# Recognition of a Bacterial Nucleotidyltransferase by a Minibinder

The target was a bacterial nucleotidyltransferase.

Target sequence: MDLFSDELLKLIQTFQKNDVETVLVGGMAVTLHGYHRFTEDVDLFFYPSNENGIKLIKALNEFGYDTSEFNETDFSQALHFRLYEKDSYIDLLNATVGVTPDEIFASATSFFIQGISIKVIHINQLIQNKIALNTSKDTADAEALQKIKARRQ

Starting binder sequence: MKKKIHLMARYQVKVLSRERRDETLEAIERGDIARLRELVPEADGVQPLSGTSREGFVPDAEVRLLAAEEIEPGVFQVDFEIDLNPDQ

This is the structural model for those sequences.
């Protein structure tokens, strides 16, 4: 089952080649933890640092994006941006609610998906994030994930 | 021609005052974050969930509403897209 379009997969691989620190969060992380619902949203959480900003700018330029409005310090402060590729898009963010960047990165685990290894938010942090976001969809995700977690025990 | 990076901001807005409700919903529709903070001055009344910079905006940028959902009575989750170079 393909989670990423070919274009988004190439973009993610470009981030990895440049050592961009990211963790998959959001609806696709829910799918990977075992609650299979349709989502087109790809959400990558990036570590908020100037160093990661340098790597991101380089990777984005390599993939043909205009970074002239940005410098590395923008990526160490709260930032959320979207990249469009044909009929798909990917969101990149470095701040959310219910969990901290350090919690996300310290607990993230790797999954092998479509020929790449990608870090994915731990189910515990995903549940915390979804509870804090609190939309009807997020609440449903949190409940489904809580049932999955209970079955593992 | 290089591809454009789109900035995003997500907020929770507590529309709890009946007196100010219509004006607050209009500010949400316009993407007028500065006005929202005036209309809902409580510390947690306009709560950023994610977004560009701590205060969310660059002068001269265009802000557009992408989505709004009332997640609880009087509490809206709103997604804004921010175009830094709208004429390009």
């Amino acid at each position: 089952m393909d989670l990423f379009s070919d274009e988004l997969l190439k973009l993610i691989q470009t981030f990895q080649k440049n050592d961009v620190e990211t963790v998959l969060v959001g609806g696709m992380a829910v799918t990977l933890h075992g609650y299979h619902r349709f989502t087109e949203d790809v959400d990558l959480f990036f570590y908020p640092s100037n160093e990661n900003g340098i790597k991101l700018i380089k990777a984005l330029n390599e993939f043909g994006y205009d970074t002239s409005e940005f410098n590395e310090t923008d990526f160490s402060q709260a930032l959320h941006f979207r990249l469009y590729e044909k009929d798909s898009y990917i969101d990149l963010l470095n701040a959310t609610v219910g969990v901290t960047p350090d919690e996300i990165f310290a607990s993230a685990t790797s999954f092998f998906i479509q020929g790449i290894s990608i870090k994915v938010i731990h189910i515990n942090q995903l549940i915390q994030n979804k509870i804090a976001l609190n939309t009807s969809k997020d609440t449903a995700d949190a409940e489904a994930l809580q049932k999955i977690k209970a079955r593992r025990q | 021609m290089k591809k454009k990076i789109h900035l995003m901001a997500r907020y929770q807005v507590k529309v709890l005052s009946r007196e100010r409700r219509d004006e607050t919903l209009e500010a949400i529709e316009r993407g007028d974050i500065a006005r929202l903070r005036e209309l809902v001055p409580e510390a947690d009344g306009v709560q950023p969930l994610s977004g560009t910079s701590r205060e969310g905006f660059v002068p001269d940028a265009e802000v557009r509403l992408l989505a709004a959902e009332e997640i609880e009575p009087g509490v809206f989750q709103v997604d804004f897209e921010i175009d830094l170079n709208p004429d390009q």

Every structure and every effect on binding described here came from computation rather than experiment.

## Lys14→Gln

Grafting Lys14→Gln onto the starting binder, the first reference, left its predicted grip on the target essentially unchanged. Neither side chain made a lasting target contact from this site in the first strand. Elsewhere, a few contacts formed and binder Thr52 lost a hydrogen bond. The substitution was not kept.

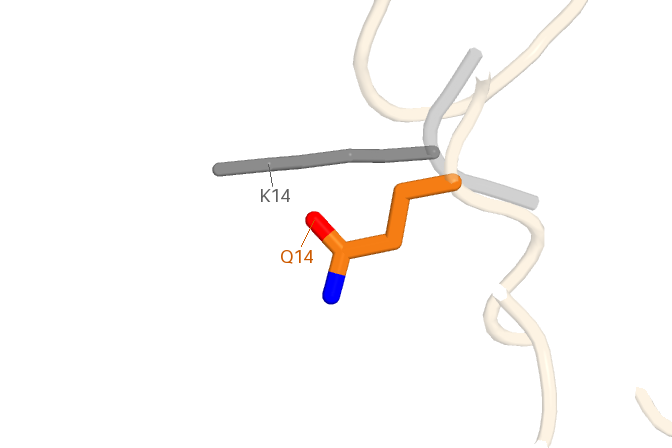
Lys14→Gln, with the old side chain in gray and the new in orange; target residues, blue in the close-ups, are too distant to appear here. The close-ups each come from a single predicted structure, whose polar contacts are dashed; only those that persist from model to model count as bonds in the text.

## Met8→Ile

With Met8→Ile, the binder was expected to bind more tightly. Both residues, in the first strand, made a backbone hydrogen bond with target His80 and packed against target His80, Phe81 and Arg82. Isoleucine is β-branched and favors extended conformations, so it may have steadied this pairing. Binder Arg54 also gained a salt bridge to target Glu69, while binder Thr52 lost its bond to the target backbone. This variant became the reference.

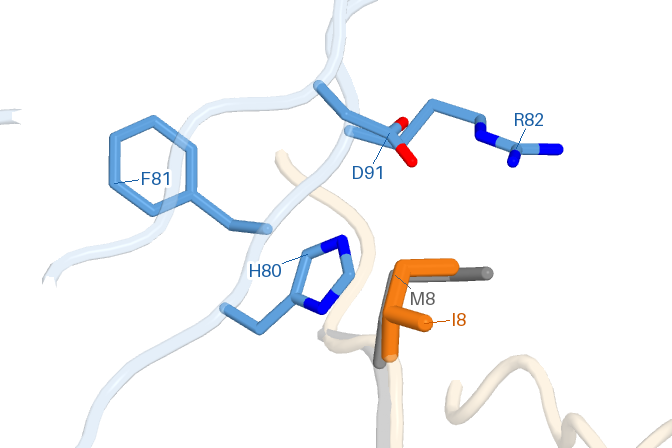
Met8→Ile beside target His80, Phe81, Arg82 and Asp91.

## Asp22→Glu

The binder was next modified through Asp22→Glu, and its predicted affinity held steady. The substitution lengthened a side chain in the first helix while preserving its charge, and neither form engaged the target consistently. Asp22 stayed.

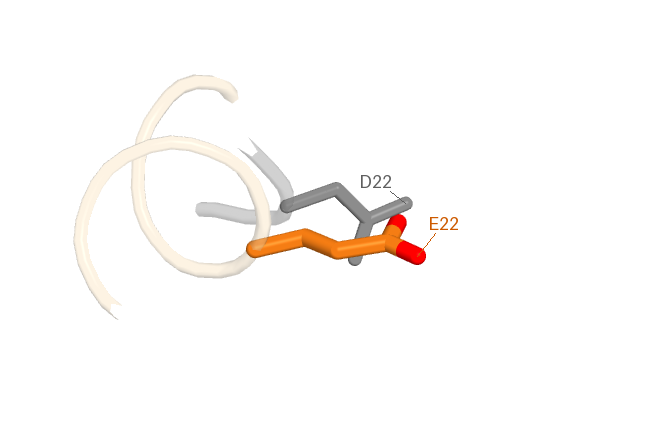
Asp22→Glu, with no target residue near enough to draw.

## Arg64→Glu

For Arg64→Glu, the computed affinity was about that of the reference. Arginine, in the third strand, had only grazed target Tyr84, and glutamate found no stable partner. The charge reversal apparently had little to disturb in this setting, and it was not carried forward.

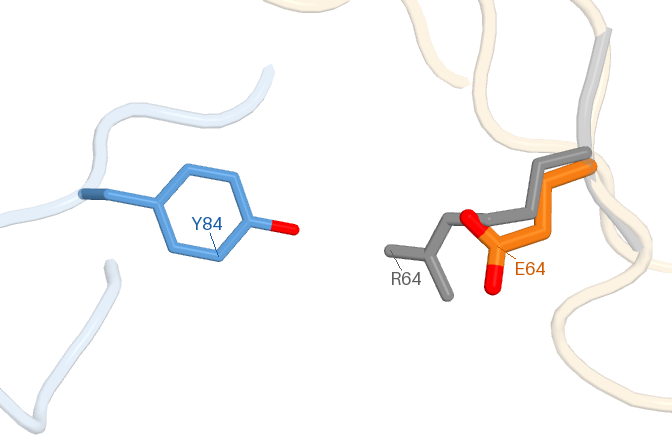
Arg64→Glu near target Tyr84.

## Lys3→Trp

Modelling of Lys3→Trp placed it far below the reference. This loop lysine had formed a salt bridge with target Glu85, hydrogen-bonded to the backbone of target Phe63 and rested against target Gly64 and Tyr65. Its main chain had paired with target Gly64 and Asp66.

The variant could not be placed reliably on the target, so its contacts were unknown. A bulky, neutral indole may have been unable to replace a slender cation there. Lys3 was retained.

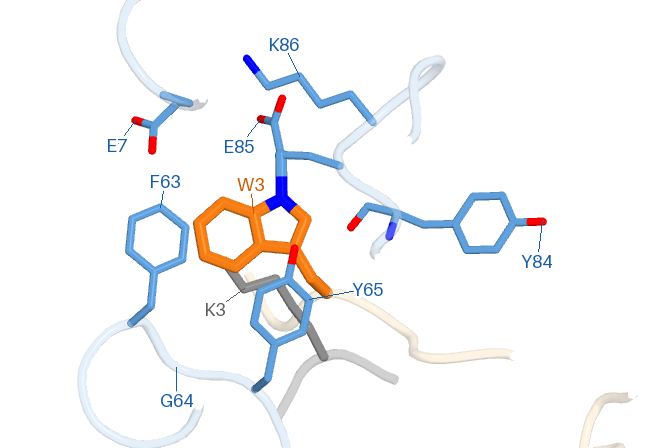
Lys3→Trp among target residues including Phe63, Gly64, Tyr65, Tyr84 and Glu85.

## Arg54→Thr

Introducing Arg54→Thr into the reference made little difference to its modelled hold on the target. From its loop, arginine had formed salt bridges with target Glu69 and Asp74, whereas the short, neutral threonine made no persistent contact. These ion pairs may have been worth little, as is common near solvent, or gains such as the restored bond from binder Thr52 to target His80 may have offset their loss. The reference stood.

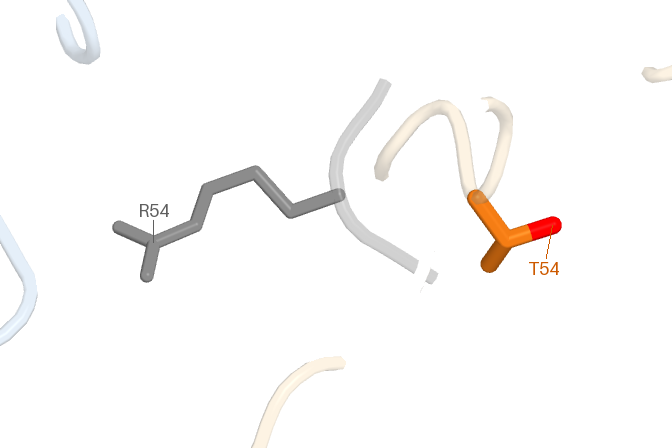
Arg54→Thr, with the old binder superimposed on the new pose and no target residue within drawing range.

## Lys3→Arg

With Lys3→Arg, the binder was expected to bind about as tightly as before. Arginine preserved the salt bridge to target Glu85 and the hydrogen bonds to the backbone of target Phe63, Gly64 and Asp66. One long, flexible cation seemed to serve as well as the other, and lysine was kept.

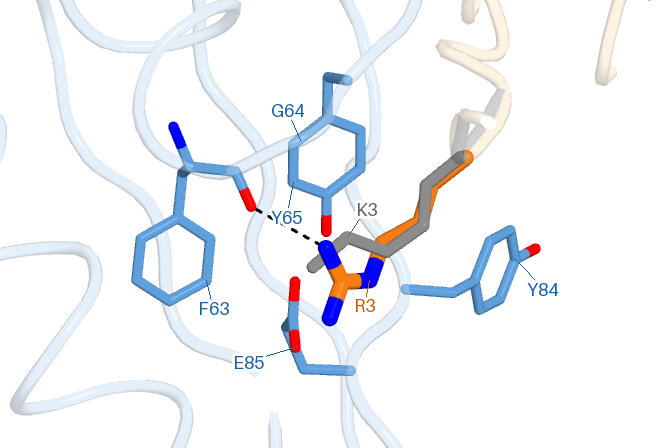
Lys3→Arg with target Phe63, Gly64, Tyr65, Tyr84 and Glu85.

## Glu72→His

When the binder was altered by Glu72→His, its computed affinity stayed level. Both residues merely brushed target Asn134 from the third strand. Binder Arg54 lost its salt bridges while binder Thr52 and Ser53 gained hydrogen bonds to the target backbone, again suggesting that this loop could trade contacts cheaply. The variant was set aside.

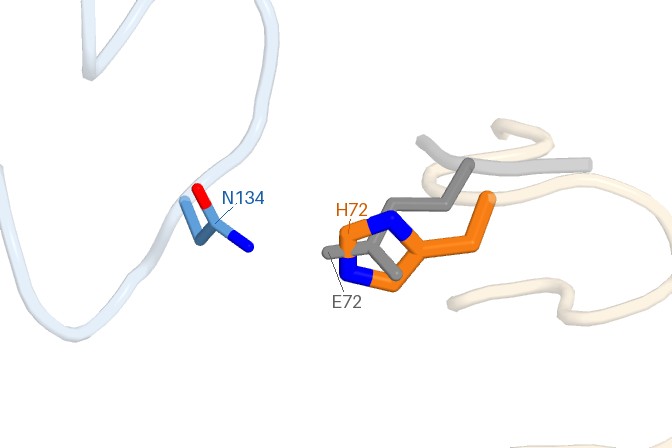
Glu72→His near target Asn134.

## Lys3→Pro/Ile8→Met/Lys14→Gln

For Lys3→Pro/Ile8→Met/Lys14→Gln, predicted affinity was greatly diminished relative to the reference. Proline still lay against target Gly64 and Tyr65 and kept the backbone bond with target Asp66. Having neither a charge nor an amide hydrogen, it gave up the salt bridge to target Glu85 and the bonds to target Phe63 and Gly64.

Met8 made the same contacts as isoleucine, and Gln14 stayed off the interface. Elsewhere, binder Arg54 lost its bridge to target Glu69, and the binder's own Glu69 lost its bond to the backbone of target Ser136. The decline could not be assigned to one substitution, and the variant was dropped.

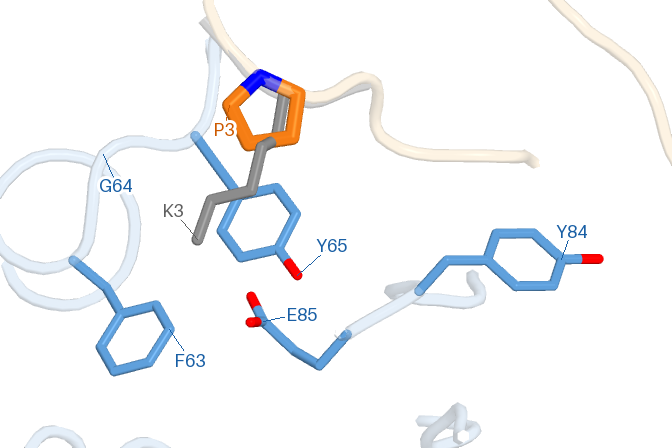
Lys3→Pro with target Phe63, Gly64, Tyr65, Tyr84 and Glu85.

## Lys3→Pro/Ile8→Met/Arg21→Tyr

The calculation placed Lys3→Pro/Ile8→Met/Arg21→Tyr above the reference. Pro3 and Met8 behaved as in the preceding variant, and position 21, in the first helix, had no regular target partner before or after. Contacts appeared elsewhere: binder His6 packed against target Arg82, binder Ser50 met target His80, and binder Gln12 hydrogen-bonded to the backbone of target Leu133. Binder Gly51 and Thr52 lost contacts with target Leu79.

The two triple variants differed only at positions away from the interface, so local contacts did not explain their opposite outcomes. The comparison did show that a cation at position 3 was not always required. All three substitutions entered the new reference.

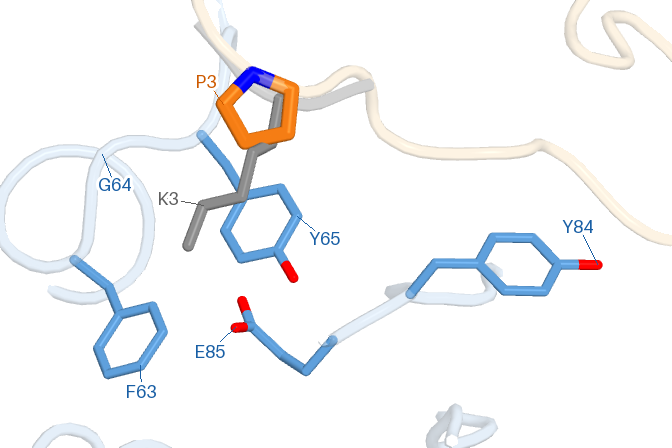
Lys3→Pro in this variant, beside target Phe63, Gly64, Tyr65, Tyr84 and Glu85.

## Asp83→Arg

Grafting Asp83→Arg onto the reference sharply loosened its predicted grip. Aspartate, in the fourth strand, had scarcely reached target Tyr84. Arginine hydrogen-bonded to that residue, but binder His6 lost its packing against target Arg82. The larger, positive side chain may have disturbed the surroundings of the target's arginine by more than a hydrogen bond could repay. Asp83 was retained.

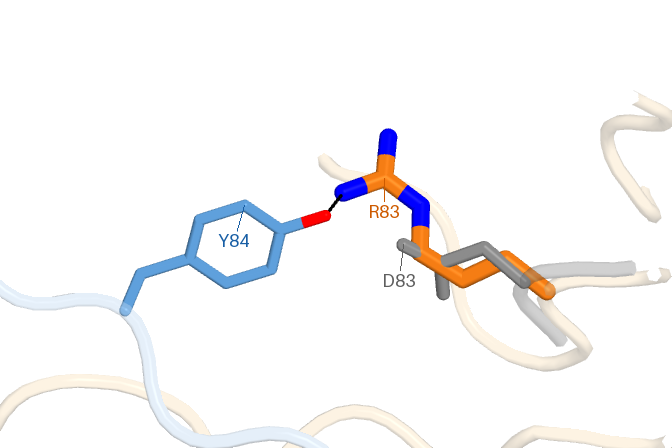
Asp83→Arg beside target Tyr84.

## His6→Val

With His6→Val, the binder was expected to bind much less tightly. Like histidine, valine paired with the backbone of target Arg82 from the first strand and packed against target Arg82 and Tyr84. The binder shifted, however: its Lys2 left target Tyr65 and Asp66, and its Pro3 left target Gly64, while its Met1 and Lys4 gained contacts with target Tyr84. The shape of histidine may therefore have helped to seat the neighboring loop. His6 stayed.

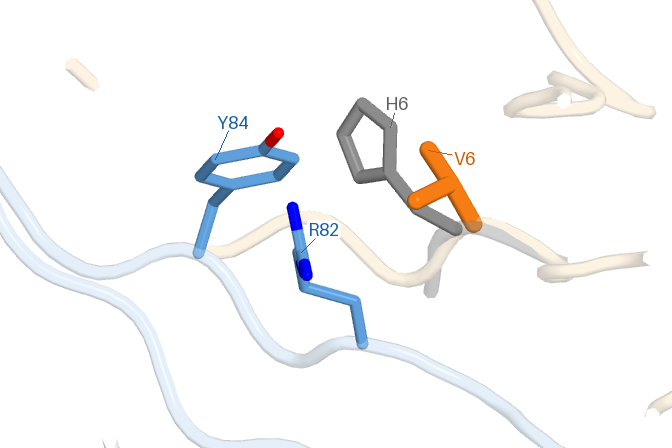
His6→Val with target Arg82 and Tyr84.

## Ile71→Tyr

The binder was then modified through Ile71→Tyr, and its modelled affinity hardly moved. Although this third-strand isoleucine had touched target Thr135 in the starting design, it had no sustained contact in the current reference. The larger tyrosine made none either and was not adopted.

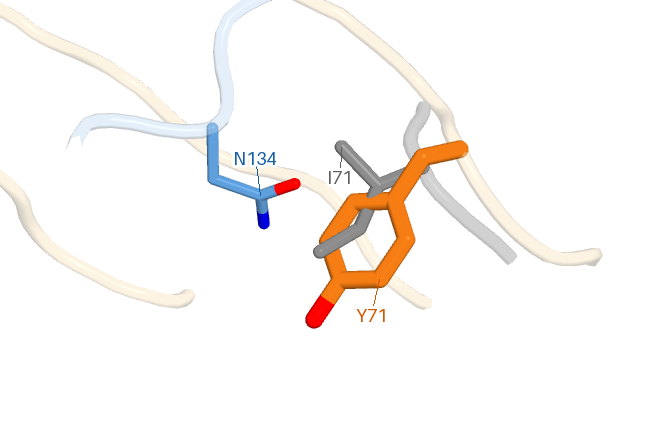
Ile71→Tyr near target Asn134.

## Gly56→Pro

For Gly56→Pro, predicted affinity improved over the reference. Neither loop residue held the target directly. Binder Arg10, however, gained a salt bridge to target Asp91 while approaching the like charge of target Arg82, and binder Gln47 settled against target Val97. Proline restricts a backbone that glycine leaves flexible, so a stiffer loop may have favored these contacts indirectly. This variant became the reference.

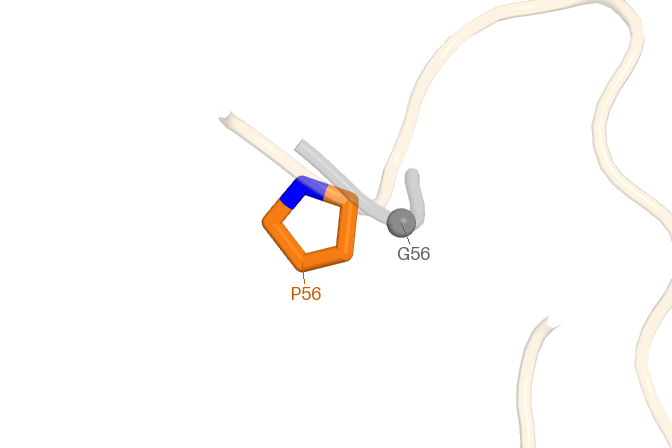
Gly56→Pro, with no target residue close enough to show.

## Arg64→Glu with Pro56 present

Modelling of Arg64→Glu on the updated reference placed it far below that reference. Arginine now lay near target Arg82, so reversing its charge might have seemed helpful, but glutamate formed no lasting contact. Binder Arg10 also lost its packing against target His80 and its bridge to target Asp91, which new contacts with target Ala78 and Thr135 apparently did not replace.

The same substitution had been neutral before that bridge appeared. One possible explanation is that glutamate drew Arg10 away from the target, which mattered only once Arg10 was engaged. Arg64 was kept.

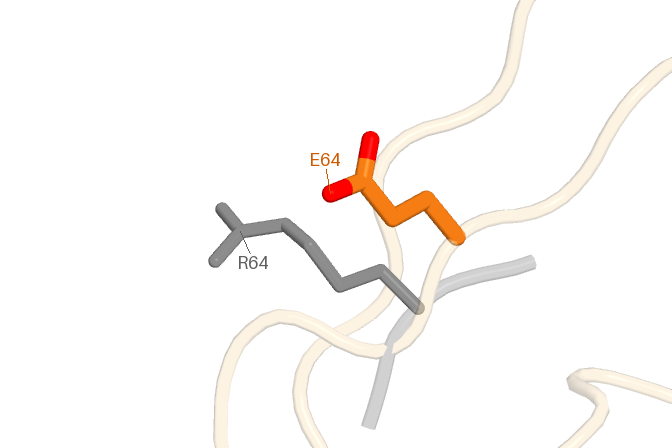
Arg64→Glu, with the old binder overlaid on the new pose and no target residue near enough to draw.

## Lys4→Arg/His6→Tyr/Arg54→Lys

Adding Lys4→Arg/His6→Tyr/Arg54→Lys to the reference greatly weakened its computed hold on the target. Loop position 4 made only glancing contacts in either form. Tyr6 kept the backbone bond with target Arg82 and the packing against target Tyr84, but no longer packed against Arg82. Lys54 formed a salt bridge with target Asp74 in place of arginine's bridge to target Glu69.

The binder also moved, separating its Lys2 from target Tyr65 and its Arg10 from target His80. The resemblance to His6→Val made position 6 a plausible cause, although this variant did not isolate it. None of the substitutions was kept.

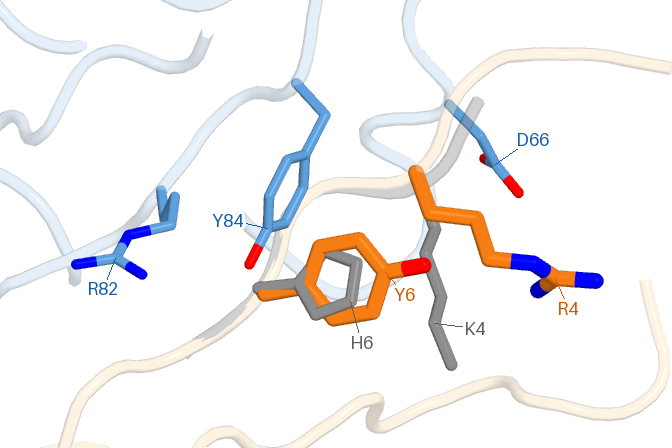
Lys4→Arg/His6→Tyr with target Asp66, Arg82 and Tyr84.

## What the target wants from a binder

The best design was the starting binder with Lys3→Pro/Arg21→Tyr/Gly56→Pro, position 8 having returned to methionine. It was predicted to bind far better than the start, and its interface was modelled with confidence.

Final binder sequence: MKPKIHLMARYQVKVLSRERYDETLEAIERGDIARLRELVPEADGVQPLSGTSREPFVPDAEVRLLAAEEIEPGVFQVDFEIDLNPDQ

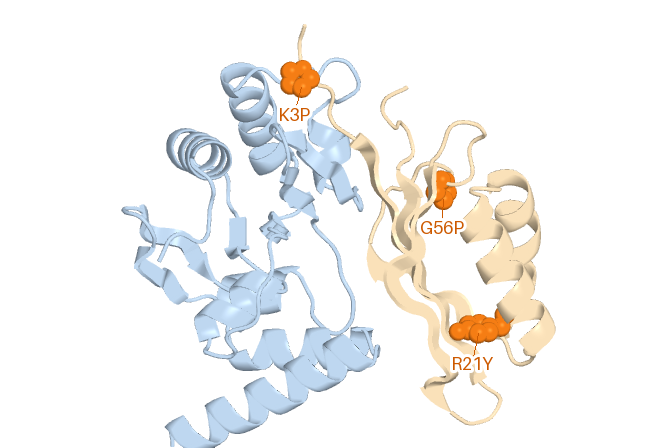
The final complex, with the target in pale blue, the binder in pale orange and side chains that differ from the start as orange spheres.

The predictions favored a binder strand that paired, through positions 6 and 8, with the backbone of target Arg82 and His80. Histidine was preferred at position 6, and a hydrophobic methionine or isoleucine suited position 8, isoleucine doing better when tested alone. Binder Ile5 packed among target Tyr65, Phe70, Phe81 and Leu83, and binder Leu7 against target Phe70, suggesting a need for nonpolar side chains, although neither was varied. Position 3 accepted lysine, arginine or, in one combination, proline, each keeping the backbone bond to target Asp66.

Around this core, the favored design had proline at loop position 56, binder Arg10 paired with target Asp91, and binder Glu81 paired with target Arg82. Binder Gln12, Glu69 and Gln77 hydrogen-bonded to the target segment from Leu133 to Ser136. Single substitutions at binder positions 14, 22, 54, 71 and 72 had little predicted effect.

The predictions disfavored tryptophan at position 3, replacement of His6, arginine at position 83 and, once Arg10 was engaged, glutamate at position 64. Several of these losses accompanied broken contacts elsewhere in the interface, even when the substituted residue kept its own contacts or added one.